# Fitting an antibody to the charges and rings of NEK

How can a binder grip a surface that mixes charged side chains with aromatic rings? This site on NEK, from Hexamita inflata, spreads both across helices and loops, and any charge buried there needs a partner to replace the water it loses.

The target sequence is: MSIAIFTNFGYTTQDGELTPLMIAARNNNGQLVEQFICQAGIKDKLGKTALMYAVHAQSYSSIDILKLQENKIFDNYNQTALDHAIEYGFNEVIEHLKA

The starting antibody Fv is: VH: QVQLQQSGGGLVQPGGSMKIFCAASGFDFSQKKMDWVRQSPEKGLEWVAEIRPKSKNYETYYAESVKGRFTITRDDSKSRMSLQMNSLRAEDTGIYYCSGREGYIYYWGQGTTVTVSS VL: DIQLTQTPLSLPVSLGDQASISCRSSQSFSEGFAGDSLHWYLQKPGQSPKLLIYKASERASGVPDRFSGSGSGTDFTLKISSVEAEDLGVYFCSQDDERMTFGGGTKLEIK

The predicted pose of the binder on its target:
């Protein structure tokens, strides 16, 4: 019952807490990503989105779904998911994000 | 092979100015953010400044302790980063390292000593 | 931002001892990033920090098997199974899940 209804932009989880969407993105579970897509825009305590979790896990099917919703969202470090991929040199992820 | 070669540094009076430099090779400098980190006996390793690549409009960020006094710049054509340090204080004394990321690994320059003393 | 607290500040050992160094963060890293963001360095006098462990547990190239890293959430540990003379120096943890921060350092030294 602790789902507070906000605009998806601006909602931030508690310290150490991940949304089901973030977990699904990290695990590259495209069906669960689609199931929990209503959580798009929610950030963790450090400003990370589900798309950013997918980028670092190189979860390509999740990236392809989540980029439609979250590609322009910044973390607390003023970095988008694409910025993360470029900084780390994840070239195939960059291609998925730009497609 | 990533290499970061630093130059500049030395002794300067309080209130003075100094510029230090970092030349990079072995990675795509123009695509990467670059950082300055300093080390002192009192504060250990302390992040100082960051400059983002052209794709992020060369945005800059500064530690609160140096904001307004230090200016980080880069010249992508020379793969070089610079730190202009104005209104220097004794607490700015330390070893200054340039740093850049390739993958999960940060590479470090050899360090440049800056001493602010009367 | 994220503060890193290392313990102990000084760790005197005999050669061949096990050594354990702790790094605690002031808040949890992003899960899945935490393994990607926490690193360990060794600094010897007059040198820049040298990477030992990245992503909390991955040994950098050329780092001997006696070094291991572990941890998650807010608590991370560097272990040396049998200290050799070349291991002496100051160990730092670092994080880059947001603005770069560093632990205060742990000096590994002979008793």
């Amino acid at each position: 019952m602790s789902i507070a209804i906000f605009t998806n932009f601006g909602y931030t989880t508690q310290d150490g807490e991940l949304t089901p969407l973030m977990i699904a993105a990290r695990n590259n579970n495209g069906q669960l990503v689609e199931q929990f897509i209503c959580q798009a825009g929610i950030k963790d305590k450090l400003g990370k989105t589900a798309l950013m979790y997918a980028v670092h896990a190189q979860s390509y099917s999740s990236i392809d779904i989540l980029k439609l919703q979250e590609n322009k969202i910044f973390d607390n470090y003023n970095q988008t998911a694409l910025d993360h991929a470029i900084e780390y040199g994840f070239n195939e992820v960059i291609e998925h994000l730009k497609a | 092979q990533v290499q970061l070669q630093q130059s500049g540094g030395g002794l300067v009076q309080p209130g003075g100015s100094m510029k230090i430099f970092c030349a990079a090779s072995g990675f795509d400098f123009s695509q990467k953010k670059m950082d300055w980190v300093r080390q002192s006996p009192e504060k250990g390793l302390e992040w100082v400044a960051e400059i983002r690549p052209k794709s992020k409009n060369y945005e800059t960020y500064y530690a609160e302790s140096v904001k307004g006094r230090f200016t980080i710049t880069r010249d992508d054509s020379k793969s070089r980063m610079s730190l202009q340090m104005n209104s220097l204080r004794a607490e700015d004394t330390g070893i200054y390292y340039c740093s850049g990321r390739e993958g999960y690994i940060y590479y470090w320059g050899q360090g440049t000593t800056v001493t602010v003393s009367s | 931002d994220i503060q890193l607290t290392q313990t102990p500040l000084s760790l005197p050992v005999s050669l061949g001892d096990q050594a354990s160094i702790s790094c605690r963060s002031s808040q949890s890293f992003s899960e899945g990033f935490a393994g990607d963001s926490l690193h360990w360095y060794l600094q010897k006098p007059g040198q820049s920090p040298k990477l030992l462990i990245y992503k909390a547990s991955e040994r950098a190239s050329g780092v001997p098997d006696r070094f291991s890293g572990s941890g998650s959430g807010t608590d991370f540990t560097l272990k040396i199974s049998s200290v050799e003379a070349e291991d002496l120096g100051v160990y730092f943890c670092s994080q880059d899940d947001e603005r770069m921060t560093f632990g205060g350092g742990t000096k590994l030294e002979i008793k």

H: and L: mark the binder's heavy and light chains, and unprefixed residues belong to the target. Numbering is sequential along each chain. All structures and changes in binding described here are predicted, not measured.

## 1. H:K33G and H:Y104T

H:Lys33 forms a salt bridge with Glu87, and H:Tyr104 rests against Tyr88 and Phe90. What is the predicted verdict on shrinking both?

Strongly detrimental. No reliable pose emerges, perhaps because a charge pair and an aromatic contact go together.

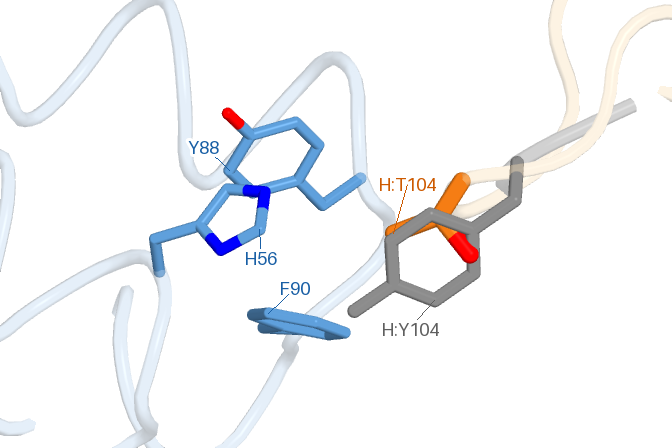
H:Y104T beside His56, Tyr88 and Phe90, with the old side chain gray, the new one orange and target residues blue. Only one of the repeated predictions is pictured each time, with dashes for its possible hydrogen bonds; only those that persist from model to model count as bonds in the text.

## 2. H:K56D and L:G32R

H:Lys56 pairs with Asp83, while L:Gly32 grazes Arg26. Is predicted binding diminished in this variant?

Yes, greatly, and the binder cannot be placed with confidence. Each change may bring like charges together.

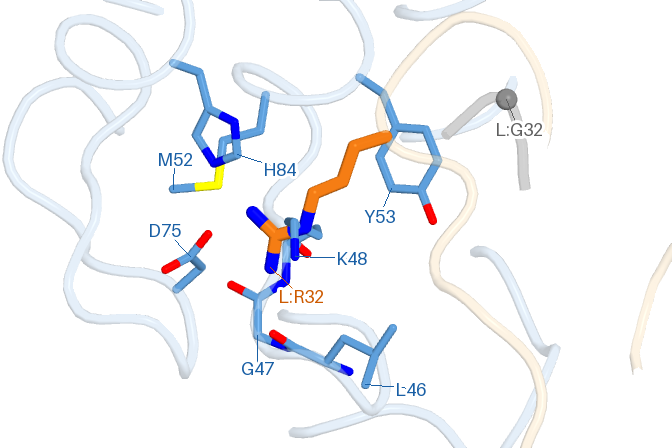
L:G32R, laid onto the earlier pose, near Leu46, Lys48, Met52 and Tyr53.

## 3. H:E59Y and H:Y104D

H:Glu59 has no steady contact, and H:Tyr104 lies against Tyr88 and Phe90. If we make these changes, do we lose predicted affinity?

Yes, it falls sharply, leaving the pose uncertain. Aspartate is probably a poor substitute for a ring beside two aromatics, though H:E59Y may contribute.

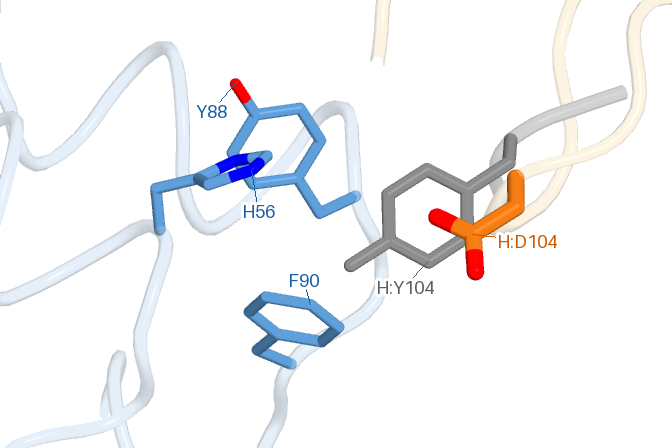
H:Y104D near His56, Tyr88 and Phe90.

## 4. H:R101A, L:S30D and L:R99Y

H:Arg101 bridges to Glu87 and hydrogen-bonds to Tyr88. L:Ser30 bonds to Asp44 and touches Tyr53, and L:Arg99 bonds to Tyr77. Would this trio be expected to mature affinity?

No, it erodes predicted affinity severely, with no dependable pose. Removing two arginines and putting an acid near Asp44 plausibly clashes with the site's negative charge.

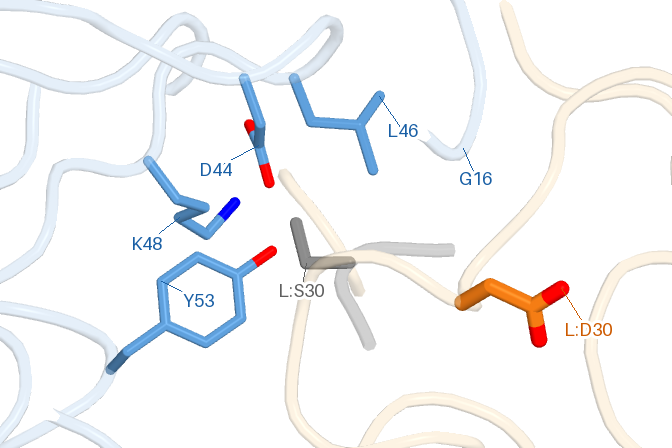
L:S30D, laid onto the earlier pose, near Asp44, Leu46, Lys48 and Tyr53.

## 5. H:R52G and L:D97P

H:Arg52 hydrogen-bonds to Gln79 and the backbone of Tyr77 and Asn78. L:Asp97 touches Leu46 and pairs with Lys48. What is the computed verdict?

Detrimental. The model settles on no convincing pose. Neither replacement offers a polar side chain, and both could alter loop shape.

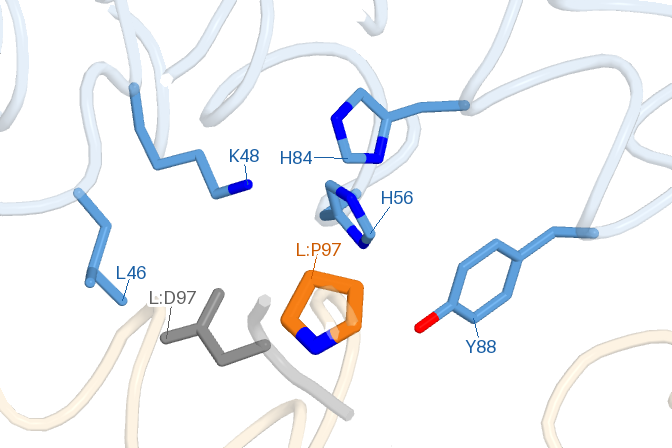
L:D97P with Leu46, Lys48 and His56.

## 6. H:R101L and L:R99W

H:Arg101 engages Glu87 and Tyr88, and L:Arg99 engages Tyr77. Is modelled binding diminished with hydrophobic residues in their place?

Yes, diminished, and the pose is unresolved. Bulk alone may not replace the arginines' charge and hydrogen bonds.

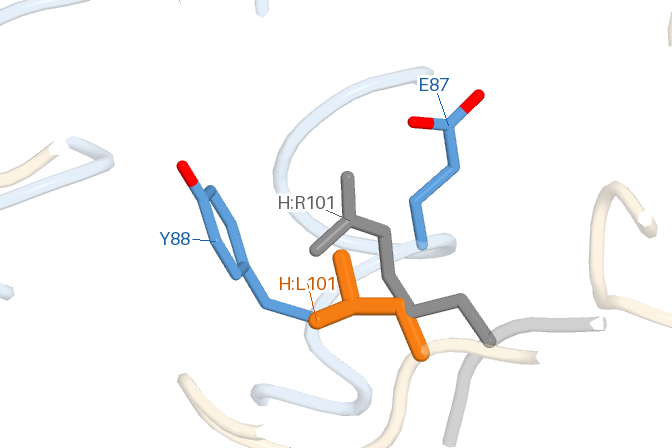
H:R101L beside Glu87 and Tyr88.

## 7. H:R101Y, H:G103Y and L:D97F

H:Arg101 and L:Asp97 form salt bridges with Glu87 and Lys48 respectively, while H:Gly103 brushes Tyr88. Do three new rings cost predicted affinity?

Yes, a great deal, and no trustworthy pose remains. The rings cannot form those bridges and may crowd the interface.

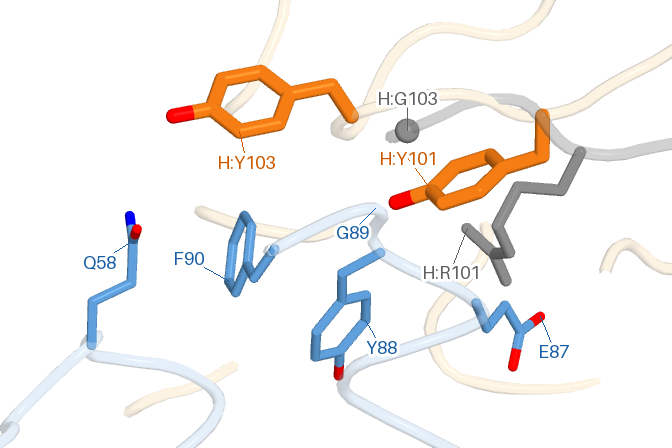
H:R101Y and H:G103Y near Glu87, Tyr88 and Phe90.

## 8. H:K56Q, L:D36R and L:E98G

H:Lys56 pairs with Asp83, L:Asp36 hydrogen-bonds to His56, and L:Glu98 leans on Leu46. Would these changes be expected to mature affinity?

Yes, predicted affinity improves, and all three enter the current lead. H:Gln56 still touches Asp83, L:Arg36 has no steady partner, and L:Gly98 skims Tyr77. L:Ser30 gains a bond to Tyr53, while H:Glu50 loses one to Tyr77. These contacts hardly explain the gain, but shedding two acids may suit an acidic site.

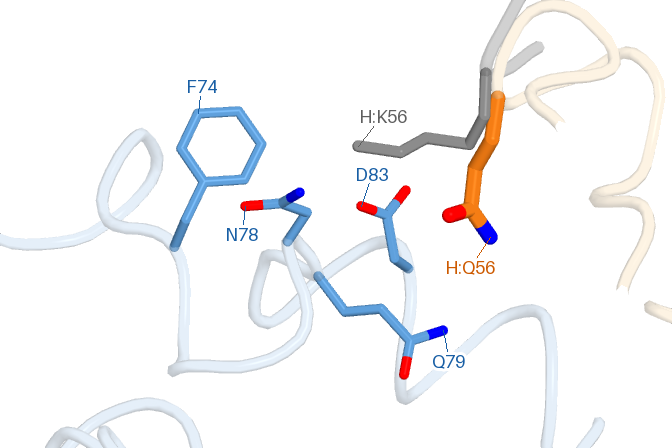
H:K56Q near Asn78, Gln79 and Asp83.

## 9. H:Q56Y, L:S30N and L:G32E

H:Gln56 touches Asp83, L:Ser30 bonds to Tyr53, and L:Gly32 grazes Arg26. What is the predicted verdict?

Strongly detrimental. Yet H:Tyr56 bonds to Asp83 and reaches Ile86, L:Asn30 touches Leu18 and bonds to Asp44 and Tyr53, and L:Glu32 meets Arg26. H:Arg52 loses Gln79, but the contacts leave so large a drop unexplained.

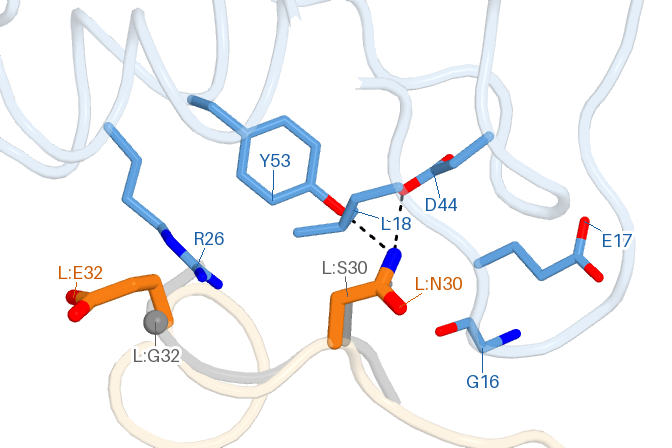
L:S30N and L:G32E with Leu18, Arg26, Asp44 and Tyr53.

## 10. L:D97E and L:M100Q

L:Asp97 forms a salt bridge with Lys48, and L:Met100 has no stable contact. Is predicted binding diminished in this variant?

Yes, diminished. L:Glu97 touches Leu46 and makes a backbone hydrogen bond to Lys48, but the bridge is gone, and L:Gln100 finds no partner. Contacts from H:Tyr61 to Asn78 and L:Ser28 to Asp15 also lapse. The longer acid may misplace its charge.

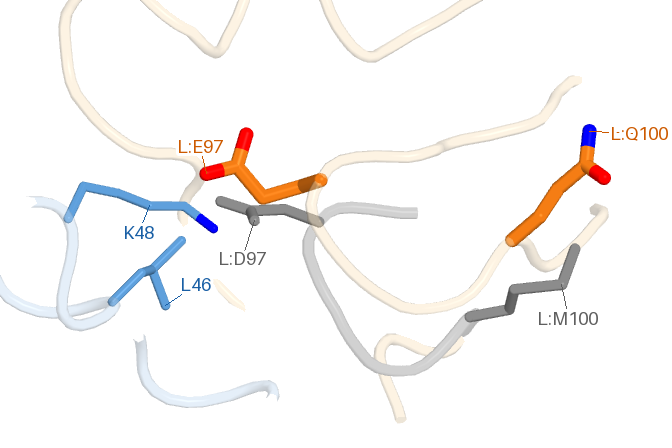
L:D97E and L:M100Q, with Leu46 and Lys48.

## 11. H:R52Q, H:Y106F and L:F33P

H:Arg52 contacts Gln79 and the Tyr77 backbone, and H:Tyr106 brushes Glu87. L:Phe33 nestles among Lys48, Met52, Tyr53 and His56. Do we lose computed affinity here?

Yes, it falls steeply, and the pose becomes unreliable. Proline probably cannot fill the ring's place, and glutamine lacks arginine's reach and charge.

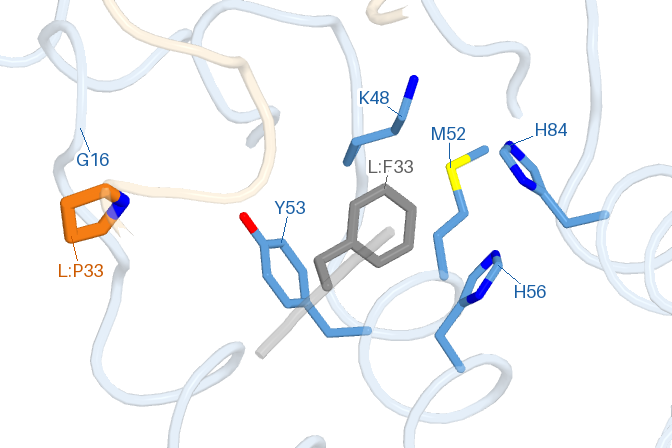
L:F33P, laid onto the earlier pose, among Lys48, Met52, Tyr53 and His56.

## 12. H:E102G and H:Y106F

H:Glu102 has no steady contact, and H:Tyr106 only brushes Glu87. Would this pair be expected to mature affinity?

Yes, predicted affinity rises, and both join the current lead. Neither new residue holds the target. L:Ser28 trades packing on Asp15 for a hydrogen bond, and L:Ser30 loses its bond to Tyr53. The benefit may be indirect, through less negative charge or a more flexible loop.

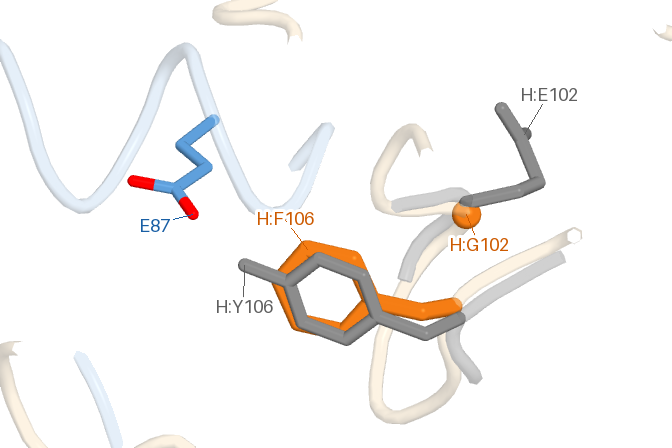
H:E102G and H:Y106F, with Glu87.

## 13. L:F33L and L:R99F

L:Phe33 sits against Lys48 and His56, and L:Arg99 against Tyr77. What is the modelled verdict?

Strongly detrimental. L:Phe99 keeps Tyr77, but L:Leu33 merely grazes Arg26. Bonds from H:Arg52 to the Asn78 backbone and L:Ser28 to Asp15 disappear. Leucine may be unable to anchor the loop as a flat ring does, though the lost arginine could also matter.

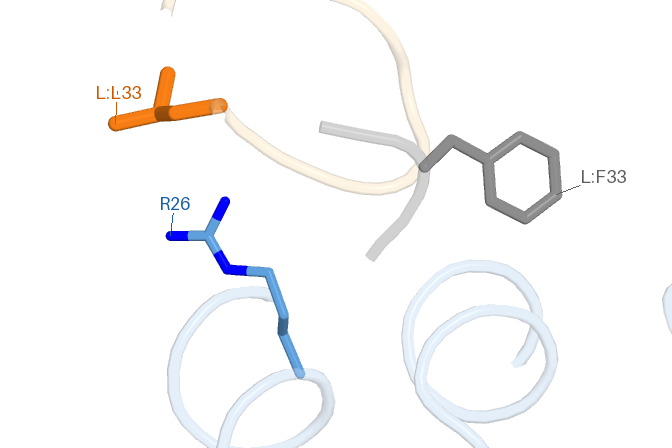
L:F33L near Arg26, with the old binder laid onto the new pose.

## 14. H:K32V and H:K33F

H:Lys32 bonds to the backbone of Glu87, and H:Lys33 pairs with its side chain. Is predicted binding diminished without them?

No, it is enhanced, and both changes pass into the current lead. H:Val32 makes no steady contact, but H:Phe33 spans Tyr77, Gln79 and Glu87. H:Arg101 shifts from Glu87 to bond with Tyr77, H:Gly103 bonds to Glu87 through its backbone, and L:Phe33 reaches His84. H:Arg52 lets go of Asn78 and Gln79. Broader packing plausibly outweighs the lost salt bridge.

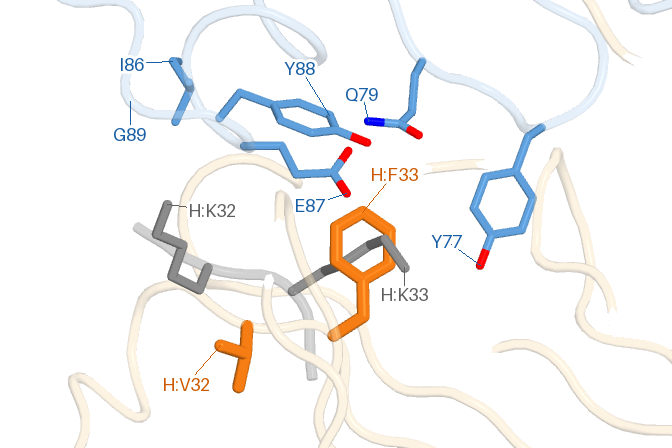
H:K32V and H:K33F near Tyr77, Gln79 and Glu87.

## 15. H:V32K and L:M100Q

Neither H:Val32 nor L:Met100 steadily touches the target. If we replace them, do we lose predicted affinity?

No, it stays about level, and the current lead stands. Neither replacement finds a partner, although H:Ser55 gains Ile86 and L:Asp97 adds a backbone bond to Lys48. Unless the two effects cancel, this points to H:K33F behind the gain in step 14 and L:D97E behind the loss in step 10.

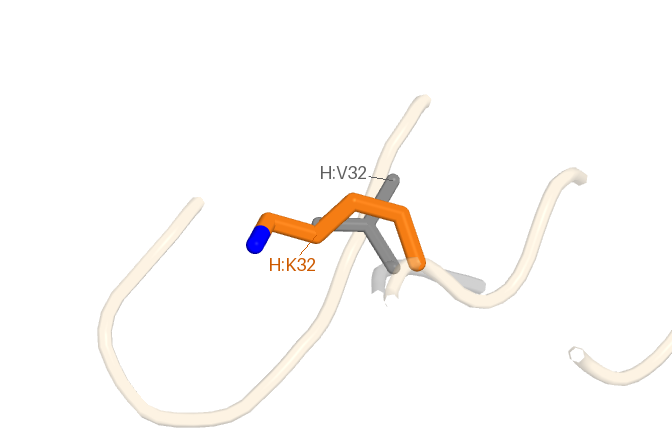
H:V32K, with no target residue close enough to draw.

## What does this target want from a binder?

The best design comes from step 14 and carries H:K32V, H:K33F, H:K56Q, H:E102G, H:Y106F, L:D36R and L:E98G. It is predicted to bind far better than the start, with moderate confidence in its interface.

Its sequence is: VH: QVQLQQSGGGLVQPGGSMKIFCAASGFDFSQVFMDWVRQSPEKGLEWVAEIRPKSQNYETYYAESVKGRFTITRDDSKSRMSLQMNSLRAEDTGIYYCSGRGGYIFYWGQGTTVTVSS VL: DIQLTQTPLSLPVSLGDQASISCRSSQSFSEGFAGRSLHWYLQKPGQSPKLLIYKASERASGVPDRFSGSGSGTDFTLKISSVEAEDLGVYFCSQDDGRMTFGGGTKLEIK

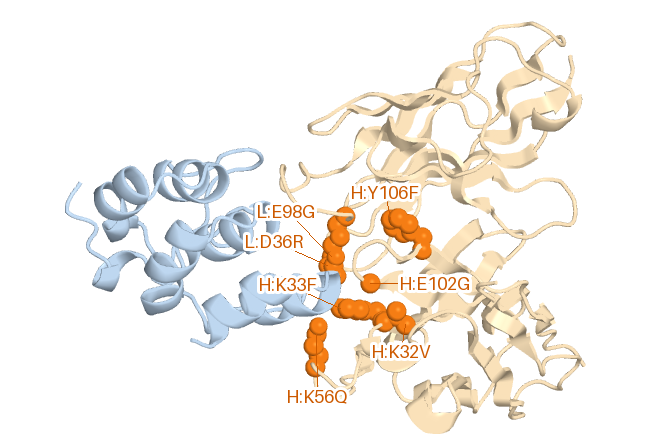
The final complex, with the target pale blue, the binder pale orange and changed side chains as orange spheres.

The predictions favor aromatic rings at three positions: L:Phe33 among Lys48, Met52, Tyr53, His56 and His84; H:Phe33 across Tyr77, Gln79 and Glu87; and H:Tyr104 against Tyr88.

Around them, they favor well-placed polar groups. The short acid L:Asp97 pairs with Lys48, L:Ser28 and L:Ser30 bond to Asp15 and Asp44, and H:Gln56 rests on Asp83. H:Arg52 and H:Arg101 hydrogen-bond to Tyr77, while L:Arg36, in the final model, bridges to Glu87.

They disfavor shrinking the rings, adding acids beside target acids, and replacing H:Arg52, H:Arg101, L:Asp97 or L:Arg99. Removing acids that lack a salt bridge looks more promising. Because every step combines changes, these preferences for individual positions remain inferences.